# Side-chain edits in a nanobody against a YkgJ family protein

The target was the YkgJ family cysteine cluster protein of a Nitrospirota bacterium.

Target sequence: MMILDSQRDAEVDERETLSAEQIALEIKRVFEEISPLIESFTSLVCPTCMNVCCRHKHSLYDEEDRLFLNALGVGAENNLNLDPEGPCEFLKETGCVRPRWLRPFRCTWYFCEGLLKYMPEASGKRYREMVKKLNDLIELRKKLLSIKKAPL

Starting nanobody (binder), numbered sequentially along the chain: QVQLQESGGGLVQAGGSLRLSCAASGTSFTILAMGWYRQAPGKEREFVATIYNGGDTDYADSVKGRFTISRDNAKNTVYLQMNSLKPEDTAVYYCAVLVYVFGERGGLYRYWGQGTQVTVSS

In silico complex, binder last:
Amino acid sequence: MMILDSQRDAEVDERETLSAEQIALEIKRVFEEISPLIESFTSLVCPTCMNVCCRHKHSLYDEEDRLFLNALGVGAENNLNLDPEGPCEFLKETGCVRPRWLRPFRCTWYFCEGLLKYMPEASGKRYREMVKKLNDLIELRKKLLSIKKAPL
Amino acid sequence: QVQLQESGGGLVQAGGSLRLSCAASGTSFTILAMGWYRQAPGKEREFVATIYNGGDTDYADSVKGRFTISRDNAKNTVYLQMNSLKPEDTAVYYCAVLVYVFGERGGLYRYWGQGTQVTVSS
């Protein structure tokens, strides 16, 4: 039936399938929302920490990172020419210079033991919000993996 | 690395009560949140309740006021006290935990229990 209702056709397409790009845009949105929550905790703890947590070996993209970035049309190349134990190339005096959605997911889920103890005591509400968004990222990344083409 | 043991399910008449338990065990982990989901036959798994490290809680609207989630941090055990049970609460109840695992293969993981049946008869 071609009388058309273009909105009706769009609804049917959305309900039947989600594209990898649509899932990737949702992942990007969740990264953007979680970033200030995480930073509200790390800005108070990490400036006084003497450990080098951001090493180059931790800044490398894994398969799920590459699938996500490729679905957004963004390059996902690893720089293997740097000392793996040296500092991350994107870490500067003011912290990481990359928006959170461009960082490997590890940079968002990794917490040292000090942060793990601090965060729930500092704010139960912000902690709950952060944990909910981490869970969303896990689920969305699984969804993207399940519908993806073969890895690049 | 993390194992979940659920207990406390069973058959109960409408208006009755049950208490579910889920104990998390393993090495070198910290629990970020523990909770319960349920799945009735032919339906999708749905959220029931979560308790976060630090003590904050979250509930599905359908169970607020009837269910209470709590935990024993020393035992890494979460409890779901279910009061005023209705036939609509009949489902397999799954413990779910979000954990941070330390070490070489460390990371953020979500583990599910095997499920325990809750049946509420009219």
């Amino acid at each position: 039936m071609m009388i058309l209702d273009s909105q009706r056709d769009a609804e049917v397409d959305e309900r039947e399938t989600l594209s990898a790009e649509q899932i990737a845009l949702e992942i990007k949105r969740v990264f953007e929302e979680i970033s200030p929550l995480i930073e509200s905790f790390t800005s108070l703890v990490c400036p006084t920490c003497m450990n080098v947590c951001c090493r180059h070996k931790h800044s490398l993209y894994d398969e799920e990172d590459r699938l996500f970035l490729n679905a957004l049309g963004v390059g996902a190349e690893n720089n293997l020419n740097l000392d793996p134990e040296g500092p991350c190339e994107f870490l500067k005096e003011t912290g990481c210079v990359r928006p959170r959605w461009l960082r490997p997911f590890r940079c968002t889920w990794y917490f040292c033991e000090g942060l793990l103890k601090y965060m729930p005591e500092a704010s139960g509400k912000r902690y709950r919000e952060m944990v909910k968004k981490l869970n969303d990222l896990i689920e969305l990344r699984k969804k993207l993996l399940s519908i993806k083409k073969a890895p690049l | 690395q993390v194992q979940l043991q659920e207990s406390g399910g069973g058959l109960v008449q409408a208006g009755g009560s049950l208490r579910l338990s889920c104990a998390a065990s393993g090495t070198s982990f910290t629990i970020l949140a523990m909770g319960w989901y349920r799945q009735a036959p032919g339906k999708e798994r749905e959220f029931v309740a979560t308790i976060y490290n630090g003590g904050d809680t979250d509930y599905a609207d359908s169970v607020k006021g009837r269910f209470t989630i709590s935990r024993d941090n020393a035992k890494n055990t979460v409890y779901l006290q279910m009061n005023s049970l209705k036939p609509e609460d009949t489902a397999v109840y799954y413990c779910a935990v979000l954990v941070y695992v330390f070490g070489e293969r460390g990371g953020l993981y979500r583990y599910w229990g095997q499920g325990t049946q809750v049946t509420v008869s009219s």

All structures and binding changes described here were computed predictions, not measurements.

Trial 1. The binder's Leu32 was changed to Ile and Gly54 to Ile. Leu32, in CDR1, lay against target Val131 and made a backbone hydrogen bond to Tyr127, while Gly54, in CDR2, grazed Pro120. The variant was predicted to bind far worse. No reliable pose emerged, leaving the responsible edit unidentified.

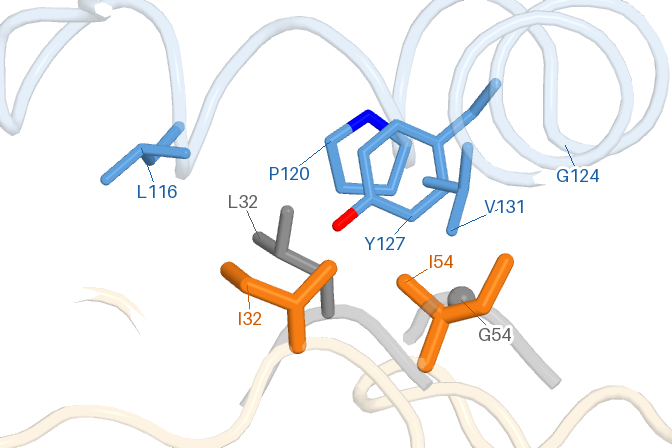
Leu32 to Ile and Gly54 to Ile near target Pro120, Tyr127 and Val131, with old side chains gray, new ones orange and target residues blue. The close-ups each come from a single predicted structure, whose polar contacts are dashed; the text goes by what most predictions agree on, which may be fewer bonds.

Trial 2. Tyr52 was changed to Leu and Gly54 to Met. The CDR2 tyrosine covered target Tyr127, Arg128, Val131 and Lys132. Predicted binding was severely impaired. The complex could not be modelled with confidence, so contacts offered no explanation.

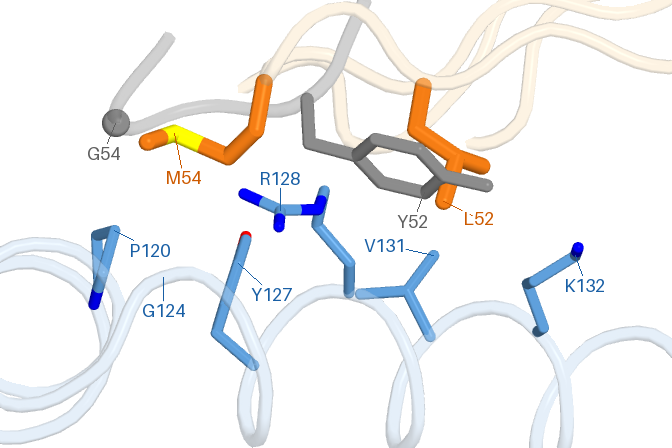
Tyr52 to Leu and Gly54 to Met near target Pro120, Tyr127, Arg128 and Lys132.

Trial 3. Tyr52 was changed to Trp and Leu108 to Val. Leu108, in CDR3, rested on the target's hydrophobic Trp109, Leu134 and Ile138. The pair was expected to weaken binding. Valine kept those partners, but tryptophan lost target Tyr127, and binder Asn53 left Pro120. The larger ring may have fitted this helical surface poorly.

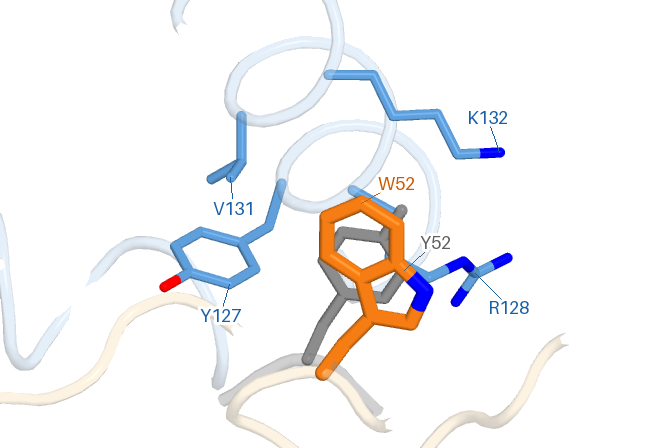
Tyr52 to Trp beside target Tyr127, Arg128, Val131 and Lys132.

Trial 4. Asp58 was changed to Glu and Tyr100 to Phe. Asp58 formed a salt bridge with target Lys132. Tyr100, in CDR3, contacted target Trp109, Tyr110, Phe111 and Leu116 and hydrogen-bonded to the Phe111 backbone. Modelled engagement remained about steady, and the starting design was retained. Glutamate kept the bridge and reached Arg128, while phenylalanine kept the packing without the hydrogen bond, suggesting that the hydroxyl was dispensable.

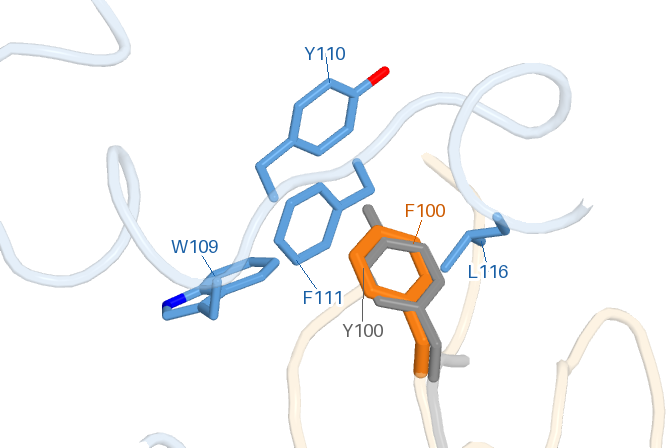
Tyr100 to Phe beside target Trp109, Tyr110, Phe111 and Leu116.

Trial 5. Ala33 was changed to Lys and Gly54 to Pro. These residues only brushed target Val131 and Pro120, respectively. The variant was predicted to bind much less well. No dependable pose was found. A charge beside valine or a stiffened loop could each have been costly.

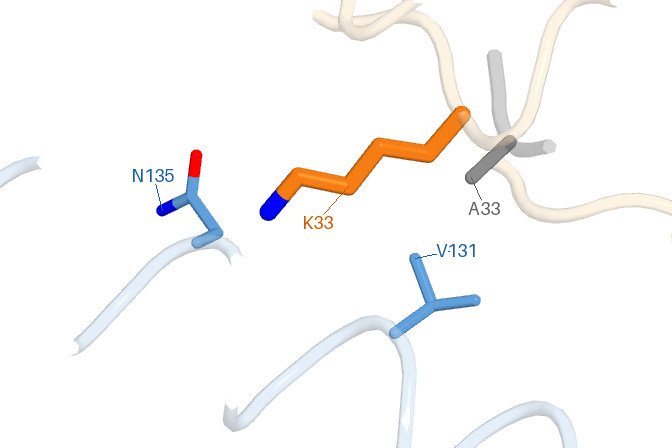
Ala33 to Lys near target Val131 and Asn135.

Trial 6. Tyr52 was changed to Val, Asp58 to Ala and Gly106 to Ala. The first two both contacted target Lys132, and Gly106, in CDR3, skimmed Trp109. Predicted binding improved, and this variant became the working design. Val52 retained target Tyr127, Arg128 and Val131, while Ala58 gave up the salt bridge and lay against Arg128. Binder Asn53 left Pro120 and gained a hydrogen bond to Tyr127, although Leu32 lost its contacts. Smaller side chains may have let CDR2 settle more favorably, but no edit was isolated.

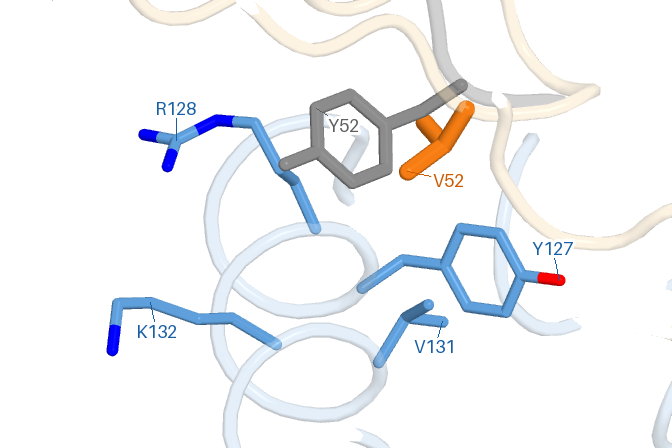
Tyr52 to Val beside target Tyr127, Arg128, Val131 and Lys132.

Trial 7. Leu98 was changed to Tyr and Arg110 to Lys, both in CDR3. Leu98 lightly touched target Val131, Asn135 and Ile138. Arg110 hydrogen-bonded to Asn135 and formed a salt bridge with Glu139. The edits were expected to weaken binding greatly. The pose was uncertain, but since lysine preserved the charge, crowding by tyrosine seemed the likelier cause.

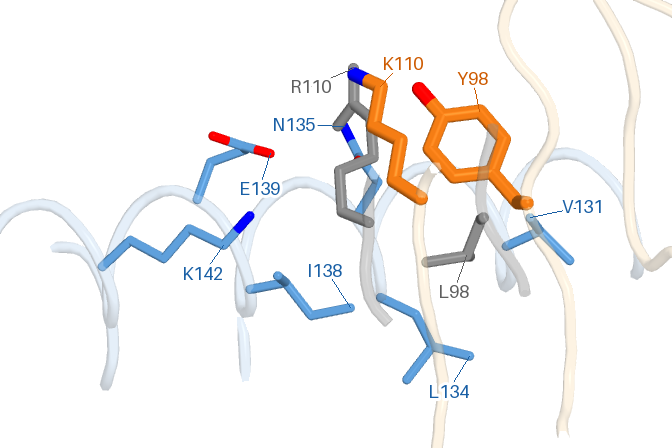
Leu98 to Tyr and Arg110 to Lys near target Val131, Asn135, Ile138 and Glu139.

Trial 8. Tyr100 was changed to Leu and Glu104 to Asp. Tyr100 now lay on target Trp109 and Leu116 and still bonded to the Phe111 backbone, whereas Glu104 had no stable partner. Modelled engagement intensified, and both edits entered the working design. Leucine kept the packing without the hydrogen bond, Asp104 remained free, and the pose shifted, with binder Leu32 again meeting Val131. A compact hydrophobic residue probably suited this patch, though Asp104 may have contributed indirectly.

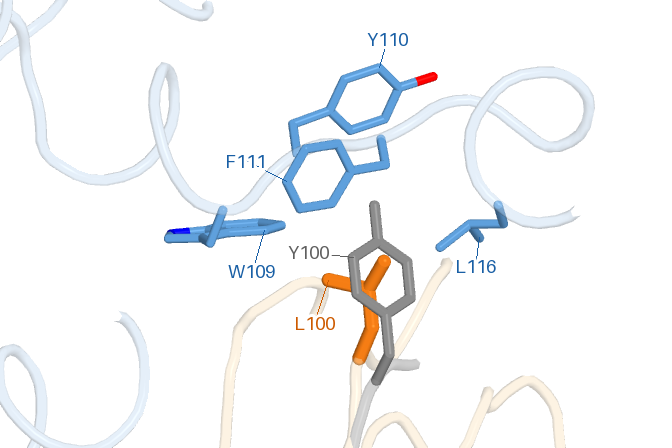
Tyr100 to Leu beside target Trp109, Tyr110, Phe111 and Leu116.

Trial 9. Leu108 was changed to Thr and Arg110 to Tyr. Leu108 sat among target Phe105, Trp109, Leu134 and Ile138, and Arg110 held Asn135 and Glu139. The variant was predicted to bind far more poorly. No credible pose resulted, plausibly because hydrophobic packing and charge pairing were compromised together.

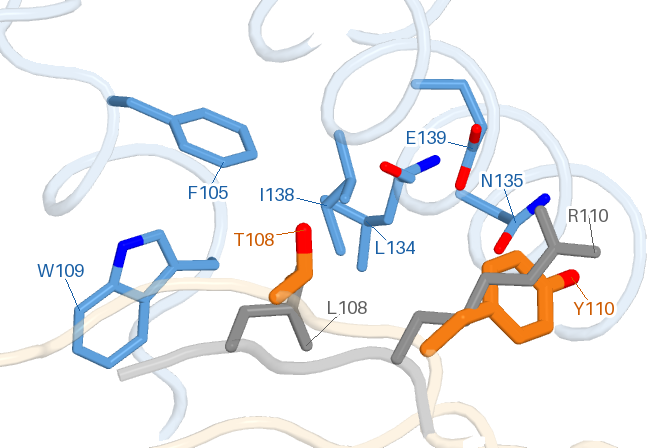
Leu108 to Thr and Arg110 to Tyr, laid onto the earlier pose, near target Trp109, Ile138 and Glu139.

Trial 10. Gly54 was changed to Tyr and Ala106 to Leu. They had only marginal contact with target Pro120 and Trp109, respectively. Predicted binding was impaired. Tyr54 met target Pro120 and hydrogen-bonded to Glu121, and Leu106 reached Trp109 and Tyr110. However, the pose shifted and binder Asn53 abandoned Tyr127 for Pro120, a loss that may have outweighed the gains.

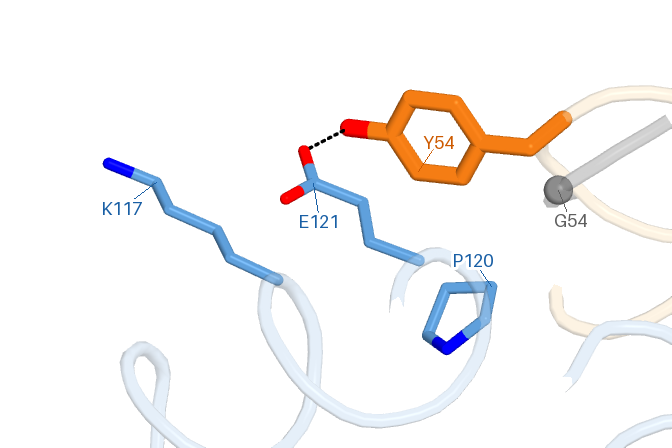
Gly54 to Tyr near target Lys117, Pro120 and Glu121.

Trial 11. Thr57 was changed to Val, Leu100 to Tyr and Arg110 to His. Thr57, in CDR2, grazed target Arg128, Leu100 lay on Trp109 and Leu116, and Arg110 paired with Glu139. The combination was expected to weaken binding sharply. Val57 still only grazed Arg128, and Tyr100 recovered its hydrogen bond, but binder Leu32 lost Val131 as the pose moved. Histidine, usually uncharged, hydrogen-bonded to Asn135 and Glu139 without a salt bridge, probably a poor substitute.

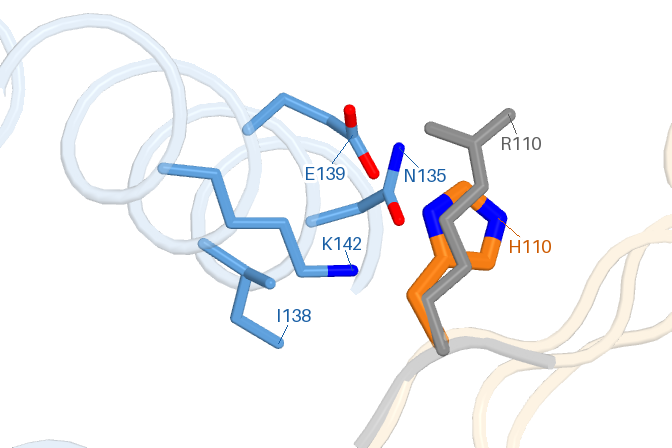
Arg110 to His near target Asn135, Ile138, Glu139 and Lys142.

Trial 12. Asn53 was changed to Lys, Gly54 to Ser and Leu98 to Asn. Asn53 hydrogen-bonded to target Tyr127, Gly54 brushed Pro120, and Leu98 bordered Val131, Leu134, Asn135 and Ile138. Modelled engagement faded drastically. No trustworthy pose remained, though disturbing the Tyr127 bond or placing an amide on a largely hydrophobic surface might have been responsible.

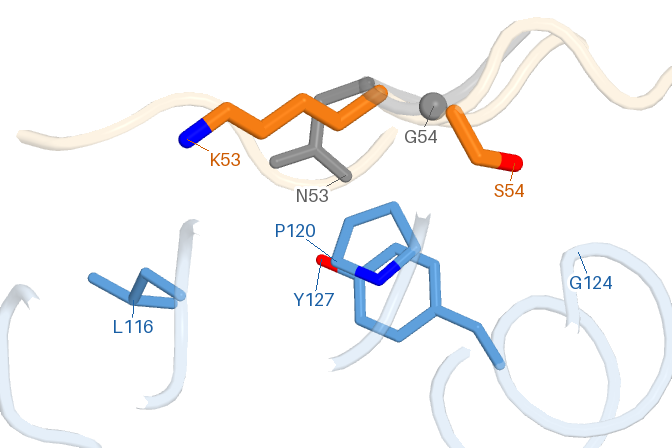
Asn53 to Lys and Gly54 to Ser, laid onto the earlier pose, near target Pro120, Gly124 and Tyr127.

Trial 13. Gly54 was changed to Leu and Thr57 to Pro. Both lay at the edge of contact, by target Pro120 and Arg128. The variant was predicted to bind far worse. Neither new residue held the target, and binder Asn53 lost Tyr127 while Asp56 lost Gly124. Removing glycine's flexibility and adding proline's rigidity may have distorted CDR2.

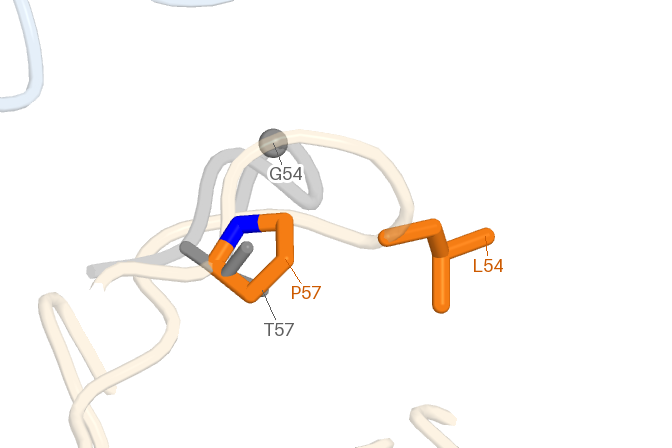
Gly54 to Leu and Thr57 to Pro, with the old binder laid onto the new pose and no target residue close enough to draw.

Trial 14. The binder's Tyr109 was changed to Gln and Arg110 to Phe. Tyr109 skimmed target Ile138, and Arg110 bonded to Asn135 and Glu139. Predicted binding was greatly impaired. Glutamine found no lasting partner, and phenylalanine merely rested on Asn135. The ring's inability to make either polar interaction was a likely cause.

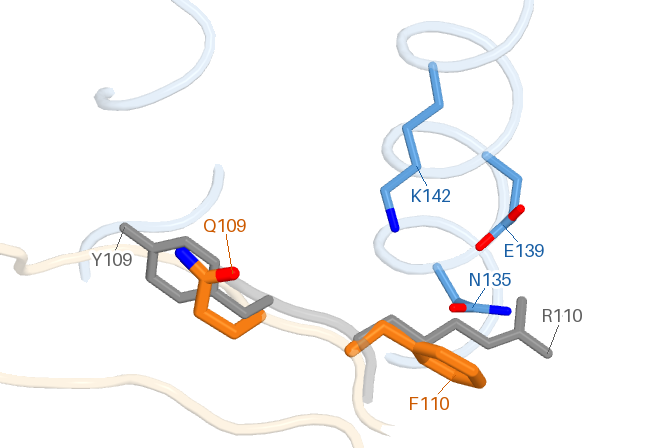
Tyr109 to Gln and Arg110 to Phe near target Asn135, Glu139 and Lys142.

Trial 15. Leu32 was changed to Phe, Tyr109 to Leu and Arg110 to Gln. Their target partners included Val131, Ile138 (faintly) and Glu139, respectively. The edits were expected to weaken binding severely. The binder could not be placed reliably. Charge loss at position 110 was again a suspect, as was added bulk at 32.

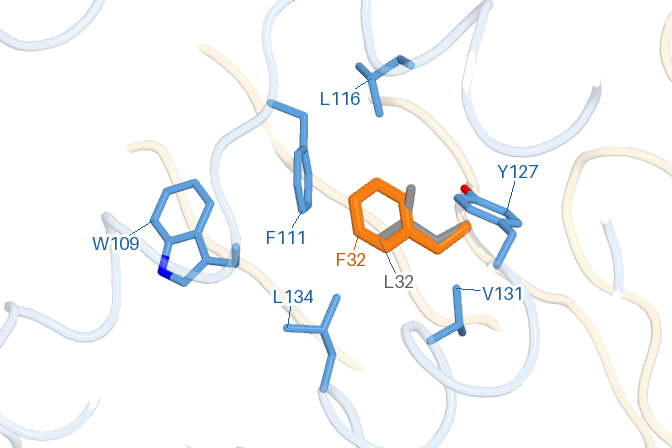
Leu32 to Phe near target Leu116, Tyr127, Val131 and Leu134.

Trial 16. Thr57 was changed to Glu, Leu98 to Phe and Leu100 to Tyr. Thr57 brushed target Arg128, Leu98 bordered Val131, Leu134, Asn135 and Ile138, and Leu100 covered Trp109 and Leu116. Modelled engagement fell steeply. Glu57 formed no salt bridge, yet Phe98 pressed more fully on its neighbours and Tyr100 regained its bond to Phe111. These added contacts did not explain the decline.

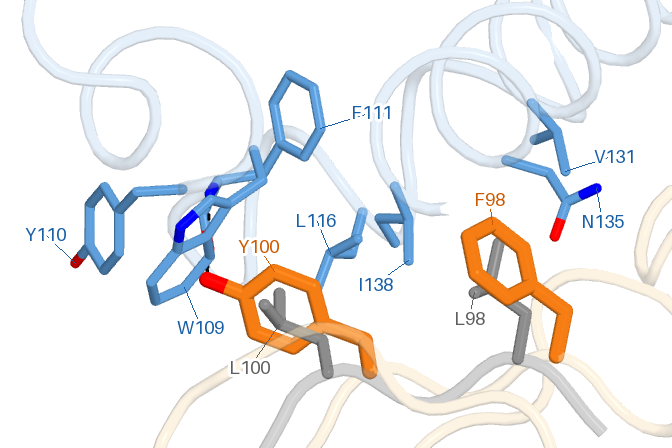
Leu98 to Phe and Leu100 to Tyr near target Trp109, Phe111, Val131 and Ile138.

Trial 17. Ala106 was changed to Glu and Arg110 to Lys. Ala106 grazed target Trp109, and Arg110 bonded to Asn135 and Glu139. The variant was predicted to bind better and became the working design. Glu106 lay against Trp109 and formed a salt bridge with the target's Arg106, while lysine preserved both polar interactions. The new charge pair probably supplied the gain, and the tolerance of lysine pointed to Tyr98 as the problem in trial 7.

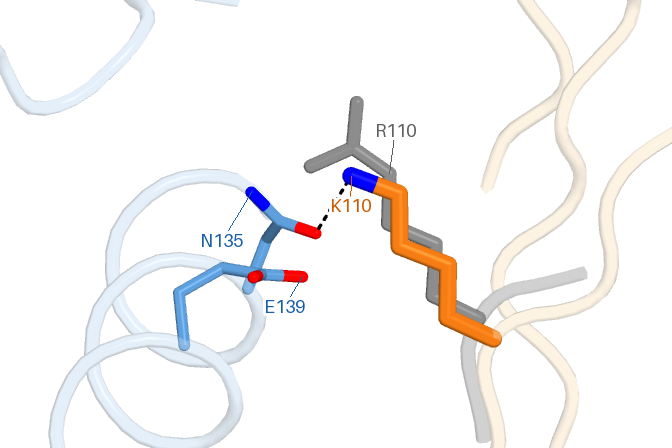
Arg110 to Lys beside target Asn135 and Glu139.

This variant was the best overall, with a confidently modelled interface and far better predicted binding than the start. It carried Tyr52 to Val, Asp58 to Ala, Tyr100 to Leu, Glu104 to Asp, Gly106 to Glu and Arg110 to Lys.

Final sequence: QVQLQESGGGLVQAGGSLRLSCAASGTSFTILAMGWYRQAPGKEREFVATIVNGGDTAYADSVKGRFTISRDNAKNTVYLQMNSLKPEDTAVYYCAVLVLVFGDREGLYKYWGQGTQVTVSS

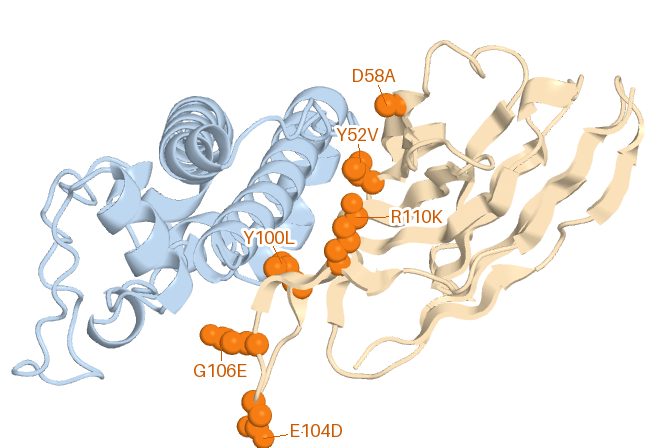
The final complex, with the target pale blue, the binder pale orange and side chains differing from the start as orange spheres.

The predictions favored aliphatic packing flanked by complementary charges. Binder Leu100 and Leu108 covered the target's hydrophobic patch around Trp109, Leu116, Leu134 and Ile138, while Leu32 and a compact Val52 met Val131. Binder Asn53 supplied a hydrogen bond to Tyr127, and Ala58 sufficed beside Arg128. Charge pairing called for acidic residues at binder positions 56 and 106, facing target Arg128 and Arg106, and Lys or Arg at 110, facing Asn135 and Glu139.

The predictions disfavored an uncharged residue at 110 and replacement of the binder's Leu32, Gly54, Thr57, Leu98 or Leu108, although these edits were always tested alongside others. Larger side chains that added contacts did not by themselves signal better predicted binding.